# Tuning a minibinder against the phosphocarrier protein HPr

The target is the phosphocarrier protein HPr from Aquisphaera.

Target sequence: METRVDADAECPAPVARREVTIVNAYGLHMRPSTRFVKLAGTFRSDVWVDFRGARANGKSLLEMTCLGAEHGTSLEIEAKGPDAEQAVAALAELVAAGFHMDDENS

Starting binder sequence: EELSEEEIEDYMEFFEQVKEEMENTSKEQYKKAYKNVKKEFKKMKSEGLMPDPEFKKKADEILEKLTERGDQ

Here is the predicted structure of the unmutated complex.
Amino acid sequence: METRVDADAECPAPVARREVTIVNAYGLHMRPSTRFVKLAGTFRSDVWVDFRGARANGKSLLEMTCLGAEHGTSLEIEAKGPDAEQAVAALAELVAAGFHMDDENS
Amino acid sequence: EELSEEEIEDYMEFFEQVKEEMENTSKEQYKKAYKNVKKEFKKMKSEGLMPDPEFKKKADEILEKLTERGDQ
Repeated sequence: METRVDADAECPAPVARREVTIVNAYGLHMRPSTRFVKLAGTFRSDVWVDFRGARANGKSLLEMTCLGAEHGTSLEIEAKGPDAEQAVAALAELVAAGFHMDDENS
Repeated sequence: EELSEEEIEDYMEFFEQVKEEMENTSKEQYKKAYKNVKKEFKKMKSEGLMPDPEFKKKADEILEKLTERGDQ
């Protein structure tokens, strides 16, 4: 039996995941999607959002808008890349803060 | 009901990002983008979300550009 450690073995890219709940009254429509995609675009990592079995590219405004996530439902944010943990943390905070859209939380 | 200045700014940013996405998107994703944007504009009009003239002008420009690219 031979054991061999391959020094050039492929290193997996960092992956981070966070589940977060939609708190703004109208859910993931055009305005919150715009804010999410804008923030996601500042990160180097790939970003995806999963909702009820549907998966959207977190840097695609049209895909995010099409998810239709509603108030009180949960999303899973996934990022893969060099700043994946920072991306997930920032995006999750944005979602938890109601996308900073105080006019929808009244 | 009339949109606030903050809402108008968010929608203007939405339109600009959609425009950039369409310019850098494959033909398959372009068709998907066209369908989604057209649906959202129709919803805005039917709900009475009638922003100022500059907002409407920008939205019409995007719709016309989408129609031109989608038509033979």

All structures and binding effects described here were predicted by computation, not measured in a laboratory.

## Trial 1: Tyr11Trp and Val37Tyr

Relative to the starting binder, Tyr11Trp with Val37Tyr left the predicted association about the same. On the binder's first helix, Trp11 lay against the target's Met30 and Arg31, as tyrosine had. On the second helix, Val37 had made no lasting contact, whereas Tyr37 reached the target's Met30, Leu62 and Thr65. The larger rings fitted, but the extra contact brought no net benefit. The starting binder remained the reference, the best design so far.

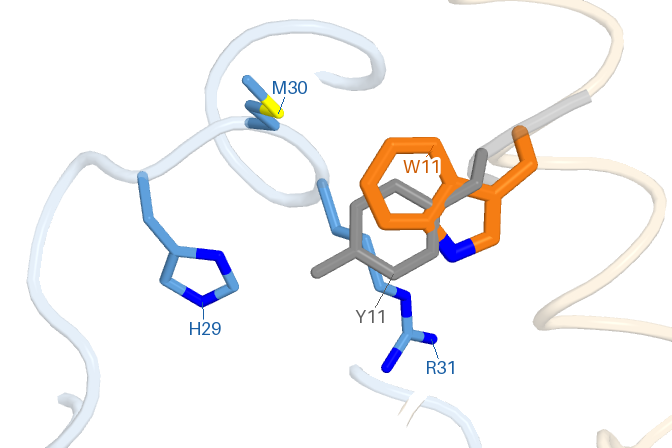
Tyr11Trp beside the target's His29, Met30 and Arg31, with the old side chain in gray, the new one in orange and target residues in blue. In every panel, a dashed line is a polar contact in that particular model; the text goes by what most predictions agree on, which may be fewer bonds.

## Trial 2: Glu13Lys and Glu21Gln

Put simply, Glu13Lys with Glu21Gln was predicted to make the binder stick less tightly. The variant had no reliable pose, so only the old contacts offered clues. On the first helix, Glu13 had grazed the target's Thr34 and Lys38, while Glu21 had hydrogen-bonded to its Ser60 and the backbone of its Leu61. Lysine may have been repelled by Lys38, and neutral glutamine may have accepted those hydrogen bonds less well. Both swaps were dropped.

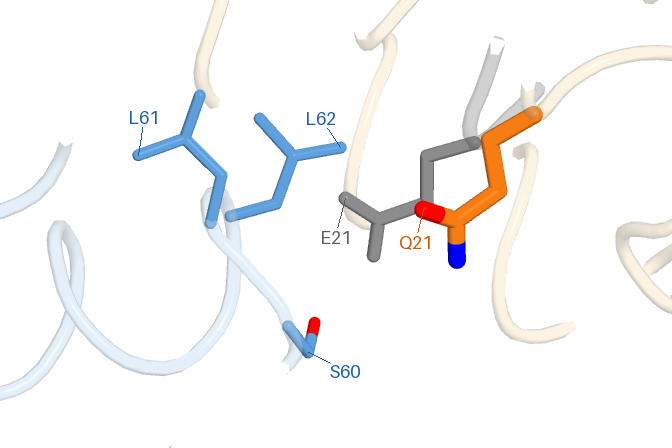
Glu21Gln laid onto the earlier pose, beside the target's Ser60, Leu61 and Leu62.

## Trial 3: Glu7Gln and Phe14Tyr

The Glu7Gln, Phe14Tyr form gripped the target about as tightly as the reference in the prediction. Glu7, early in the first helix, had formed a salt bridge with the target's Arg31 but sat near its like-charged Asp103. Glutamine gave up the bridge and hydrogen-bonded to Asp103 instead. Tyr14 kept phenylalanine's contacts with the target's Met30 and Leu61 and added a hydrogen bond to Thr65, while the binder's Ala33 lost touch with Leu62. Gains and losses may have cancelled, and the reference stood.

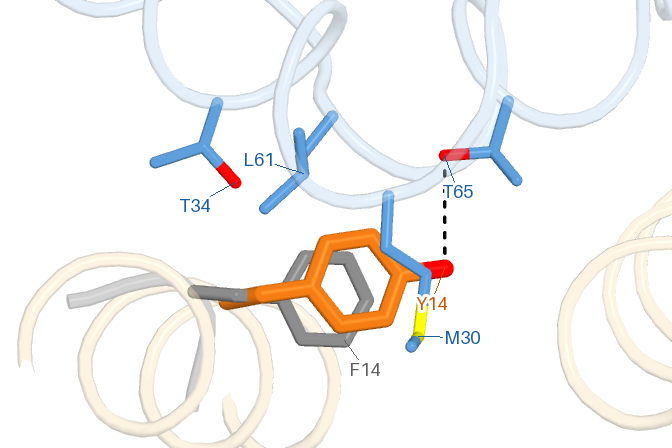
Phe14Tyr among the target's Met30, Thr34, Leu61 and Thr65.

## Trial 4: Glu13Asp and Glu40Ala

The variant carrying Glu13Asp and Glu40Ala showed no real change in computed affinity. Asp13 formed a salt bridge with the target's Lys38, which glutamate had only brushed. On the second helix, shortening Glu40 to alanine removed its contact with the target's Met30. Either one swap offset the other or neither mattered much here, and neither was kept.

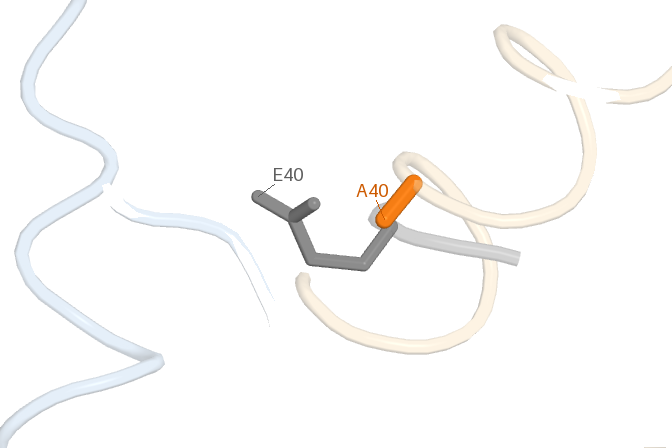
Glu40Ala with the old binder laid onto the new pose, and no target residue near enough to draw.

## Trial 5: Glu7Phe and Val18Thr

Glu7Phe and Val18Thr came through with predicted affinity essentially flat. Phe7 still rested on the target's Arg31, shedding both the salt bridge and the unfavorable charge near Asp103. Further along the first helix, threonine, which is shaped much like valine, kept position 18 against the target's Leu61 and Leu62. The bridge from position 7 again looked dispensable. The reference did not change.

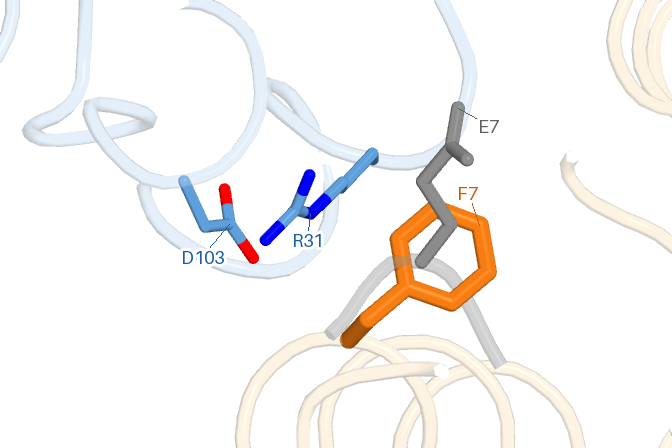
Glu7Phe beside the target's Arg31 and Asp103.

## Trial 6: Phe14Asn and Glu40Phe

Compared with the reference, Phe14Asn with Glu40Phe weakened the predicted association. No dependable pose emerged. The binder's Phe14 had covered the target's Met30 and Leu61, greasy side chains that a small, polar asparagine would shield poorly. A bulky ring replacing Glu40 might also have crowded Met30. The blame could not be divided, and both swaps were discarded.

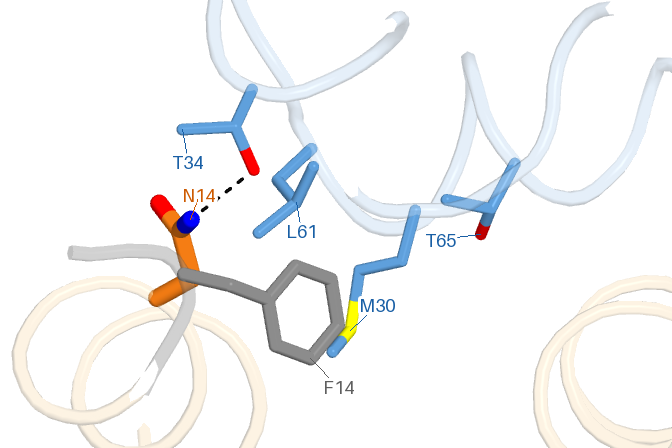
Phe14Asn with the target's Met30, Thr34, Leu61 and Thr65.

## Trial 7: Asp10Glu

In short, Asp10Glu was expected to leave the binder sticking just as before. From the first helix, both acids formed salt bridges with the target's Arg31 and Arg35, and the longer glutamate also lay against Arg35. Elsewhere, the binder's Lys43 met the target's Tyr26. The arginines seemed content with either chain length, and the reference kept its aspartate.

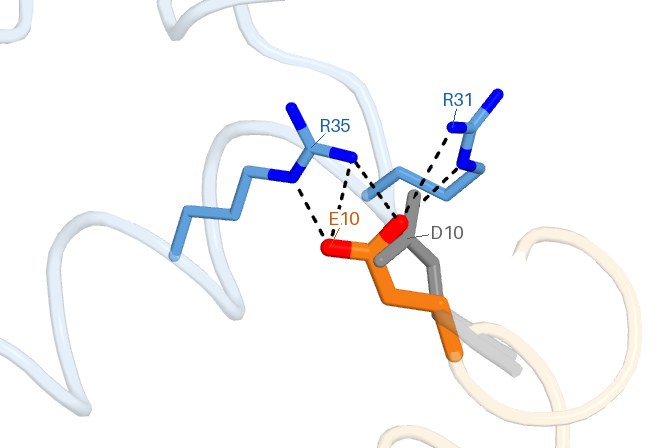
Asp10Glu with the target's Arg31 and Arg35.

## Trial 8: Glu7Gln and Gln17Ile

The Glu7Gln, Gln17Ile form was predicted to grip the target more tightly. Gln7 stayed against the target's Arg31, without the salt bridge or the like charge near Asp103. On the same helix, Ile17 took over glutamine's contact with the target's Leu61, and the binder's Glu13 settled against Lys38.

Isoleucine is a natural hydrophobic partner for leucine, and Glu7Gln had brought no gain when paired with Phe14Tyr. That made Ile17 the likelier contributor, though it was not tested alone. Both swaps entered the new reference.

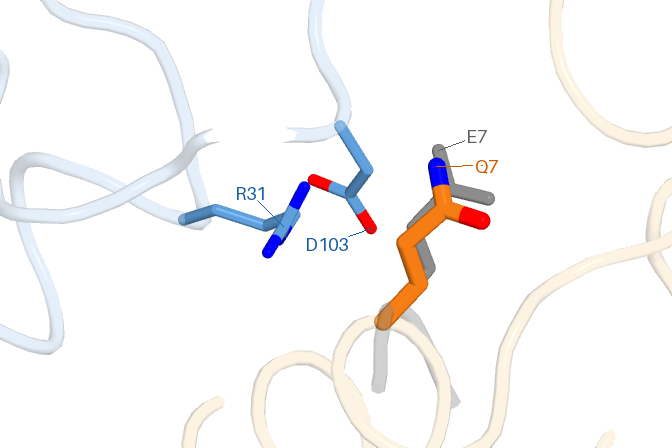
Glu7Gln next to the target's Arg31 and Asp103.

## Trial 9: Val18Ile, Glu21Leu, Glu40Gln and Phe41Leu

Together, Val18Ile, Glu21Leu, Glu40Gln and Phe41Leu produced a loss in computed affinity. The variant could not be placed with confidence. In the reference, Glu21 had hydrogen-bonded to the target's Ser60 and the backbone of Leu61 and Leu62, which a leucine side chain cannot do. Glu40 had bonded similarly to the target's His29 and the backbone of Met30.

The other swaps reshaped hydrophobic contacts, those of Val18 with the target's two leucines and of Phe41 with its Met30. Disturbing the glutamates was a plausible but unproven cause, and all four swaps were set aside.

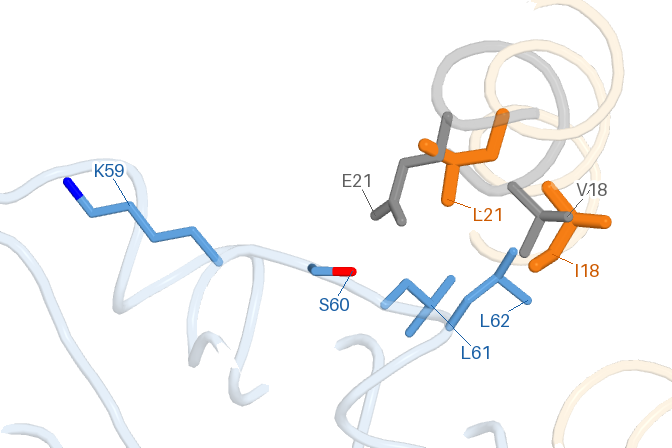
Glu21Leu and Val18Ile near the target's Lys59, Ser60, Leu61 and Leu62.

## Trial 10: Phe14Arg and Gln29Leu

Phe14Arg with Gln29Leu fell sharply in predicted affinity. There was no trustworthy pose to inspect. Gln29, on the second helix, had only skimmed the target's Glu63, so suspicion fell mainly on position 14. Arginine there would bring a charge onto the target's hydrophobic Met30 and Leu61, close to its positive Arg31. As with asparagine, losing the ring coincided with a setback. Neither swap survived.

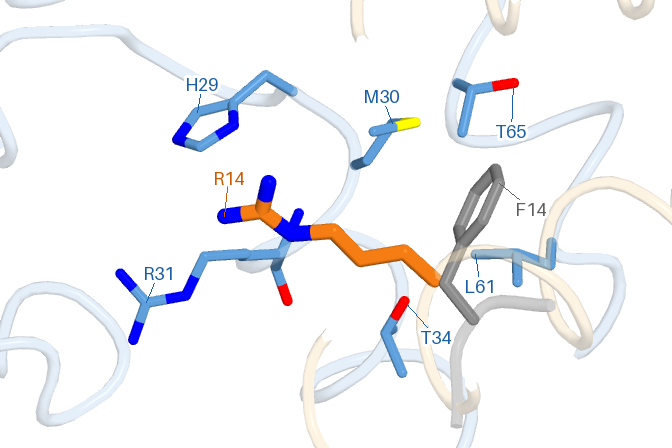
Phe14Arg laid onto the earlier pose, among the target's His29, Met30, Arg31, Thr34, Leu61 and Thr65.

## Trial 11: Tyr11Asp and Ile17Asn

Against the reference, Tyr11Asp with Ile17Asn greatly weakened the predicted association. The pose became uncertain. Tyr11 had lain across the target's Met30 and Arg31, and Ile17 against its Leu61. Short polar side chains probably stripped hydrophobic cover from both spots, and any attraction between aspartate and Arg31 was evidently not enough to compensate. The reference was retained.

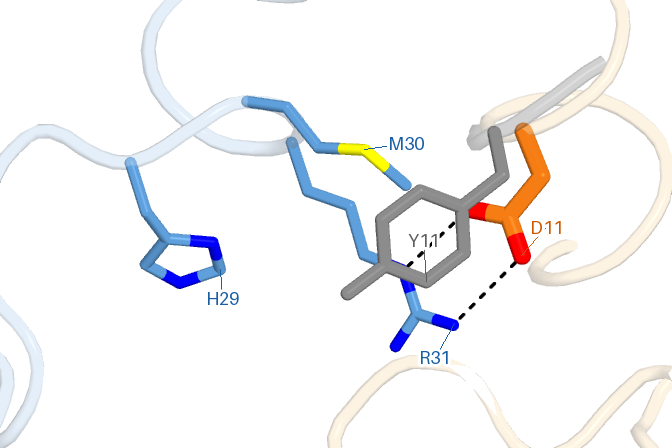
Tyr11Asp beside the target's His29, Met30 and Arg31.

## Trial 12: Asp10Glu, Glu13Arg, Gln29Glu and Met44Tyr

Asp10Glu, Glu13Arg, Gln29Glu and Met44Tyr were predicted to make the binder stick far less tightly. No convincing pose was found. Asp10Glu had been harmless alone, which pointed toward the others.

Glu13 had by now formed a salt bridge with the target's Lys38, so arginine would turn attraction into repulsion. Glu29 would put an acid near the target's Glu63, and Tyr44 would add bulk where methionine had just grazed its Met30. Any of these could have contributed, and the set was dropped.

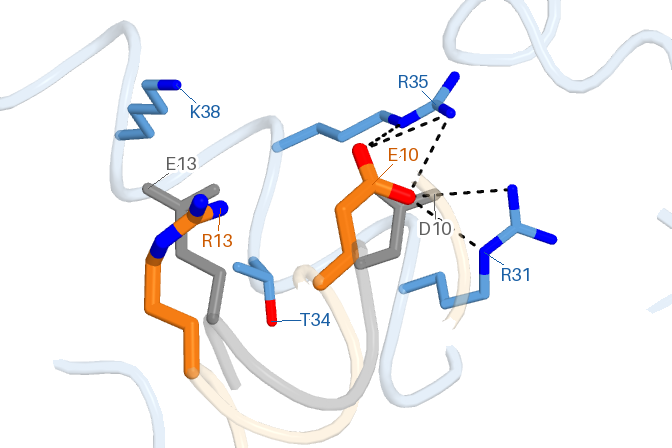
Asp10Glu and Glu13Arg with the target's Arg31, Thr34, Arg35 and Lys38.

## Trial 13: Asp10Glu, Phe14Tyr, Lys43Arg and Ala59Phe

The form with Asp10Glu, Phe14Tyr, Lys43Arg and Ala59Phe gripped the target more tightly in the prediction. Glu10 preserved the bridges to the target's Arg31 and Arg35. Tyr14 stayed on its Met30 and Leu61 and hydrogen-bonded to Thr65. On the second helix, Arg43 lay against the target's Tyr26, which lysine had hardly reached. From the third helix, Phe59 met the target's Met30, where alanine had made no steady contact.

The binder's Asn36 also gained a hydrogen bond to the backbone of the target's Cys66, while its Glu6 lost a bridge to Arg35. The first two swaps had appeared in neutral trials, hinting at Arg43, Phe59 or the combination as the source of the gain. All four were carried forward.

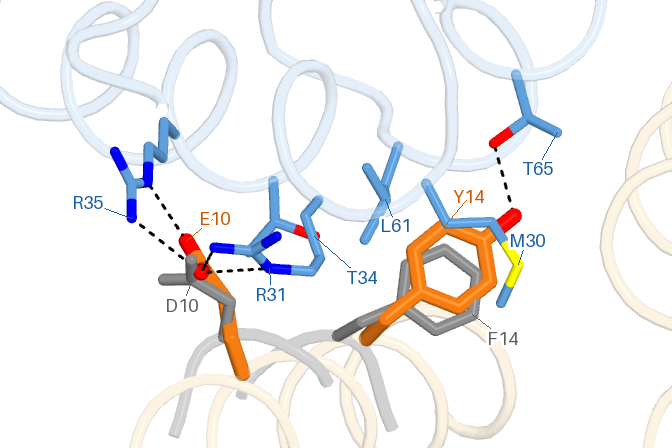
Phe14Tyr and Asp10Glu with the target's Met30, Arg31, Thr34, Arg35, Leu61 and Thr65.

## Trial 14: Arg43Gln

The Arg43Gln variant showed a loss in computed affinity. The binder's arginine had rested on the target's Tyr26, and glutamine made no lasting contact. A long side chain ending in a flat, positive group suits an aromatic ring, which probably explained the difference. This single swap showed that arginine was favored over glutamine here, and Arg43 stayed.

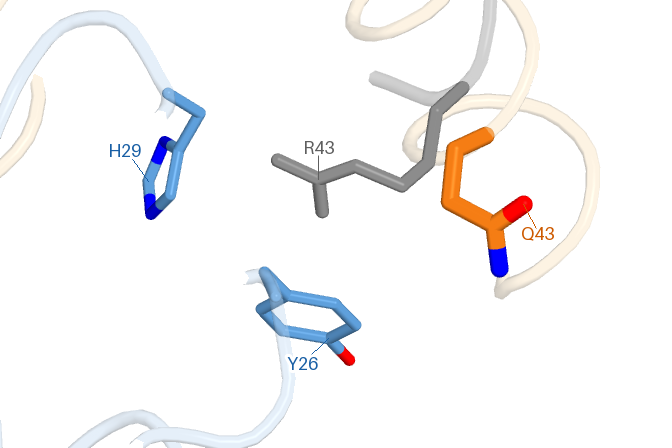
Arg43Gln near the target's Tyr26 and His29.

## Trial 15: Glu10Ser, Glu13Asp, Ile17Asp and Arg43Gln

With Glu10Ser, Glu13Asp, Ile17Asp and Arg43Gln, predicted affinity dropped steeply. No pose could be trusted. Ser10 lacked the charge to pair with the target's Arg31 and Arg35, Asp17 would set an acid against its Leu61, and Gln43 was already known to give up Tyr26. Asp13 had bridged to the target's Lys38 before and seemed the mildest change. Several losses probably added up, and nothing was kept.

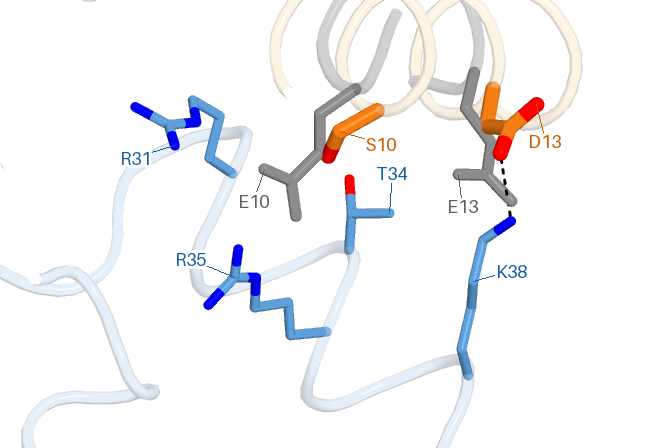
Glu10Ser and Glu13Asp with the target's Arg31, Thr34, Arg35 and Lys38.

## Trial 16: Met22Leu and Glu47Phe

Relative to the reference, Met22Leu with Glu47Phe weakened the modelled association. On the first helix, Leu22 made fuller contact with the target's Leu62 than methionine had. On the second, Phe47 lay against the target's Tyr26 but lost glutamate's hydrogen bond to it. Other contacts shifted too, with the binder's Phe15 leaving the target's Met30 and its Lys32 leaving Cys66. The missing bond or the altered fit may have outweighed the new packing, and both swaps were dropped.

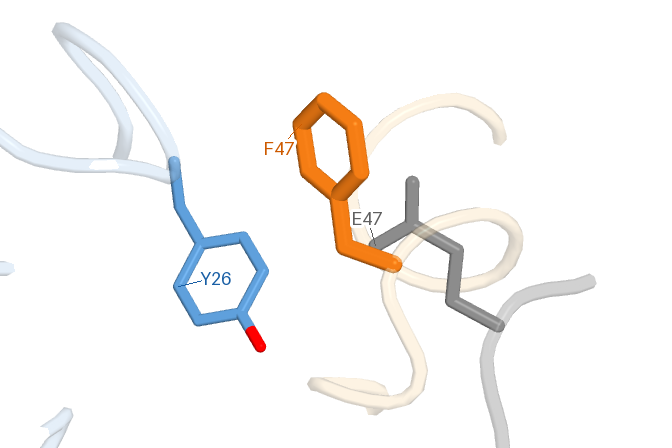
Glu47Phe beside the target's Tyr26, with the old binder laid onto the new pose.

## Trial 17: Glu28Lys

Put simply, Glu28Lys was predicted to make the binder stick more tightly. Neither side chain at this position on the second helix touched the target steadily, and the only contact change was the binder's Val18 slipping off the target's Leu62. The contacts did not explain the gain, though a longer-range charge effect was conceivable. Lys28 joined the reference.

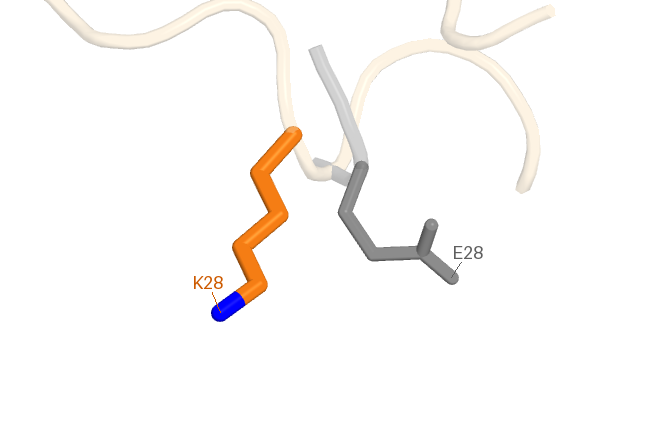
Glu28Lys, with no target residue close enough to draw.

## Trial 18: Val37Ile and Asp71Asn

The Val37Ile, Asp71Asn form was expected to grip the target more tightly. The binder's Val37 had come to rest on the target's Met30, and the slightly larger isoleucine also reached Thr65. Position 71, on the third helix, made no steady contact either way. A snugger fit at 37 was the visible explanation, but tyrosine had also added contact there without a net gain, and removing the charge at 71 may have mattered. Both swaps were kept.

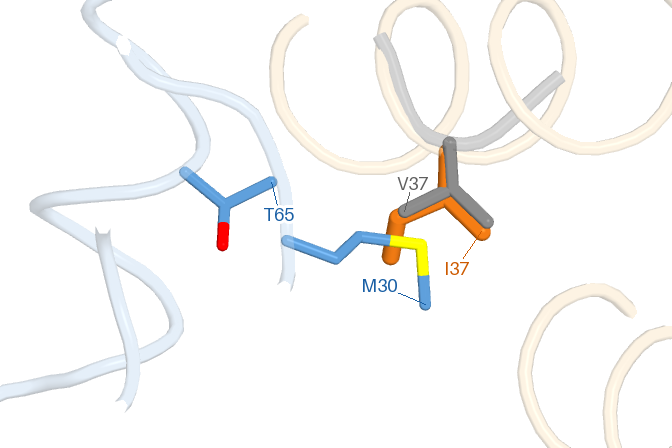
Val37Ile with the target's Met30 and Thr65.

## Trial 19: Tyr30Leu and Gly70Ile

The variant with Tyr30Leu and Gly70Ile showed a gain in computed affinity. On the second helix, Leu30 replaced tyrosine against the target's Leu62, perhaps as a better hydrophobic fit. Ile70, like the glycine before it, stayed clear of the target, though it may have steadied the third helix. The contacts did not settle which mattered, and both swaps were adopted.

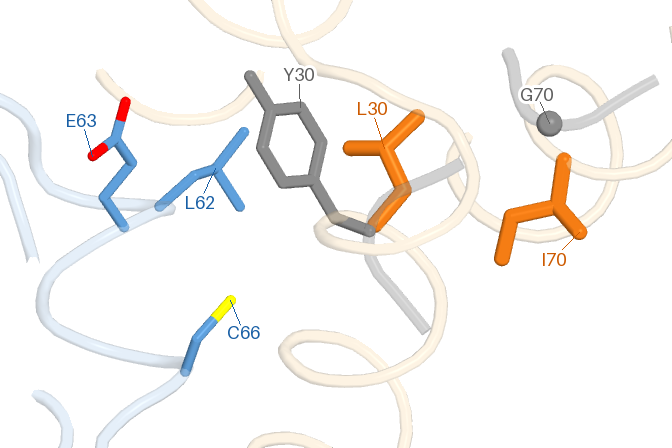
Tyr30Leu and Gly70Ile, shown with the target's Leu62, Glu63 and Cys66.

## The best design and what HPr wants

The design from trial 19 was the best overall, with a confidently modelled interface and far better predicted binding than the start. It carried Glu7Gln, Asp10Glu, Phe14Tyr, Gln17Ile, Glu28Lys, Tyr30Leu, Val37Ile, Lys43Arg, Ala59Phe, Gly70Ile and Asp71Asn.

Final binder sequence: EELSEEQIEEYMEYFEIVKEEMENTSKKQLKKAYKNIKKEFKRMKSEGLMPDPEFKKKFDEILEKLTERINQ

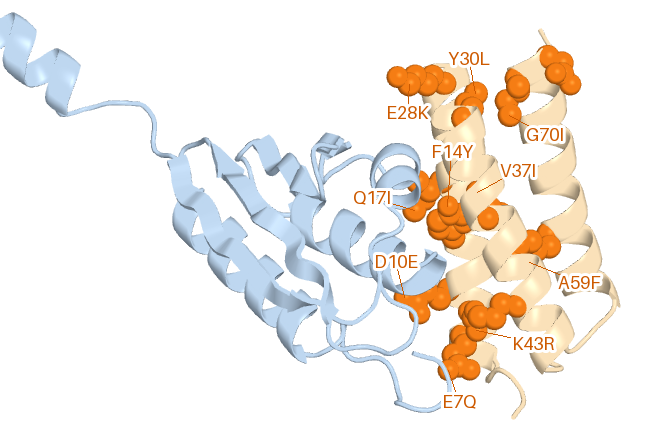
The final complex, with the target in pale blue, the binder in pale orange and side chains that differ from the start as orange spheres.

The predictions favored hydrophobic cover over the target's Met30, Leu61 and Leu62. That meant aromatic rings at binder positions 11 and 14, supported by Phe15 and Phe59, and aliphatic side chains at 17, 18 and 30, with Ile37 against the target's Thr65.

Around that patch, they favored acids at binder positions 10 and 13, facing the target's Arg31, Arg35 and Lys38. The binder's Glu21 and Glu40 supplied hydrogen bonds around the target's Ser60 and His29, although the need for Glu40 was less clear. Its Arg43 and Glu47 held the target's Tyr26. Position 7 did not need a charge, and lysine was preferred to glutamate at 28 for reasons the contacts left open.

Most swaps were tested in groups, so the warnings are largely inferences. The predictions argued against small polar or charged residues at binder positions 11, 14 and 17, a positive charge at 13, glutamine at 43, and giving up the glutamates at 21 and 47.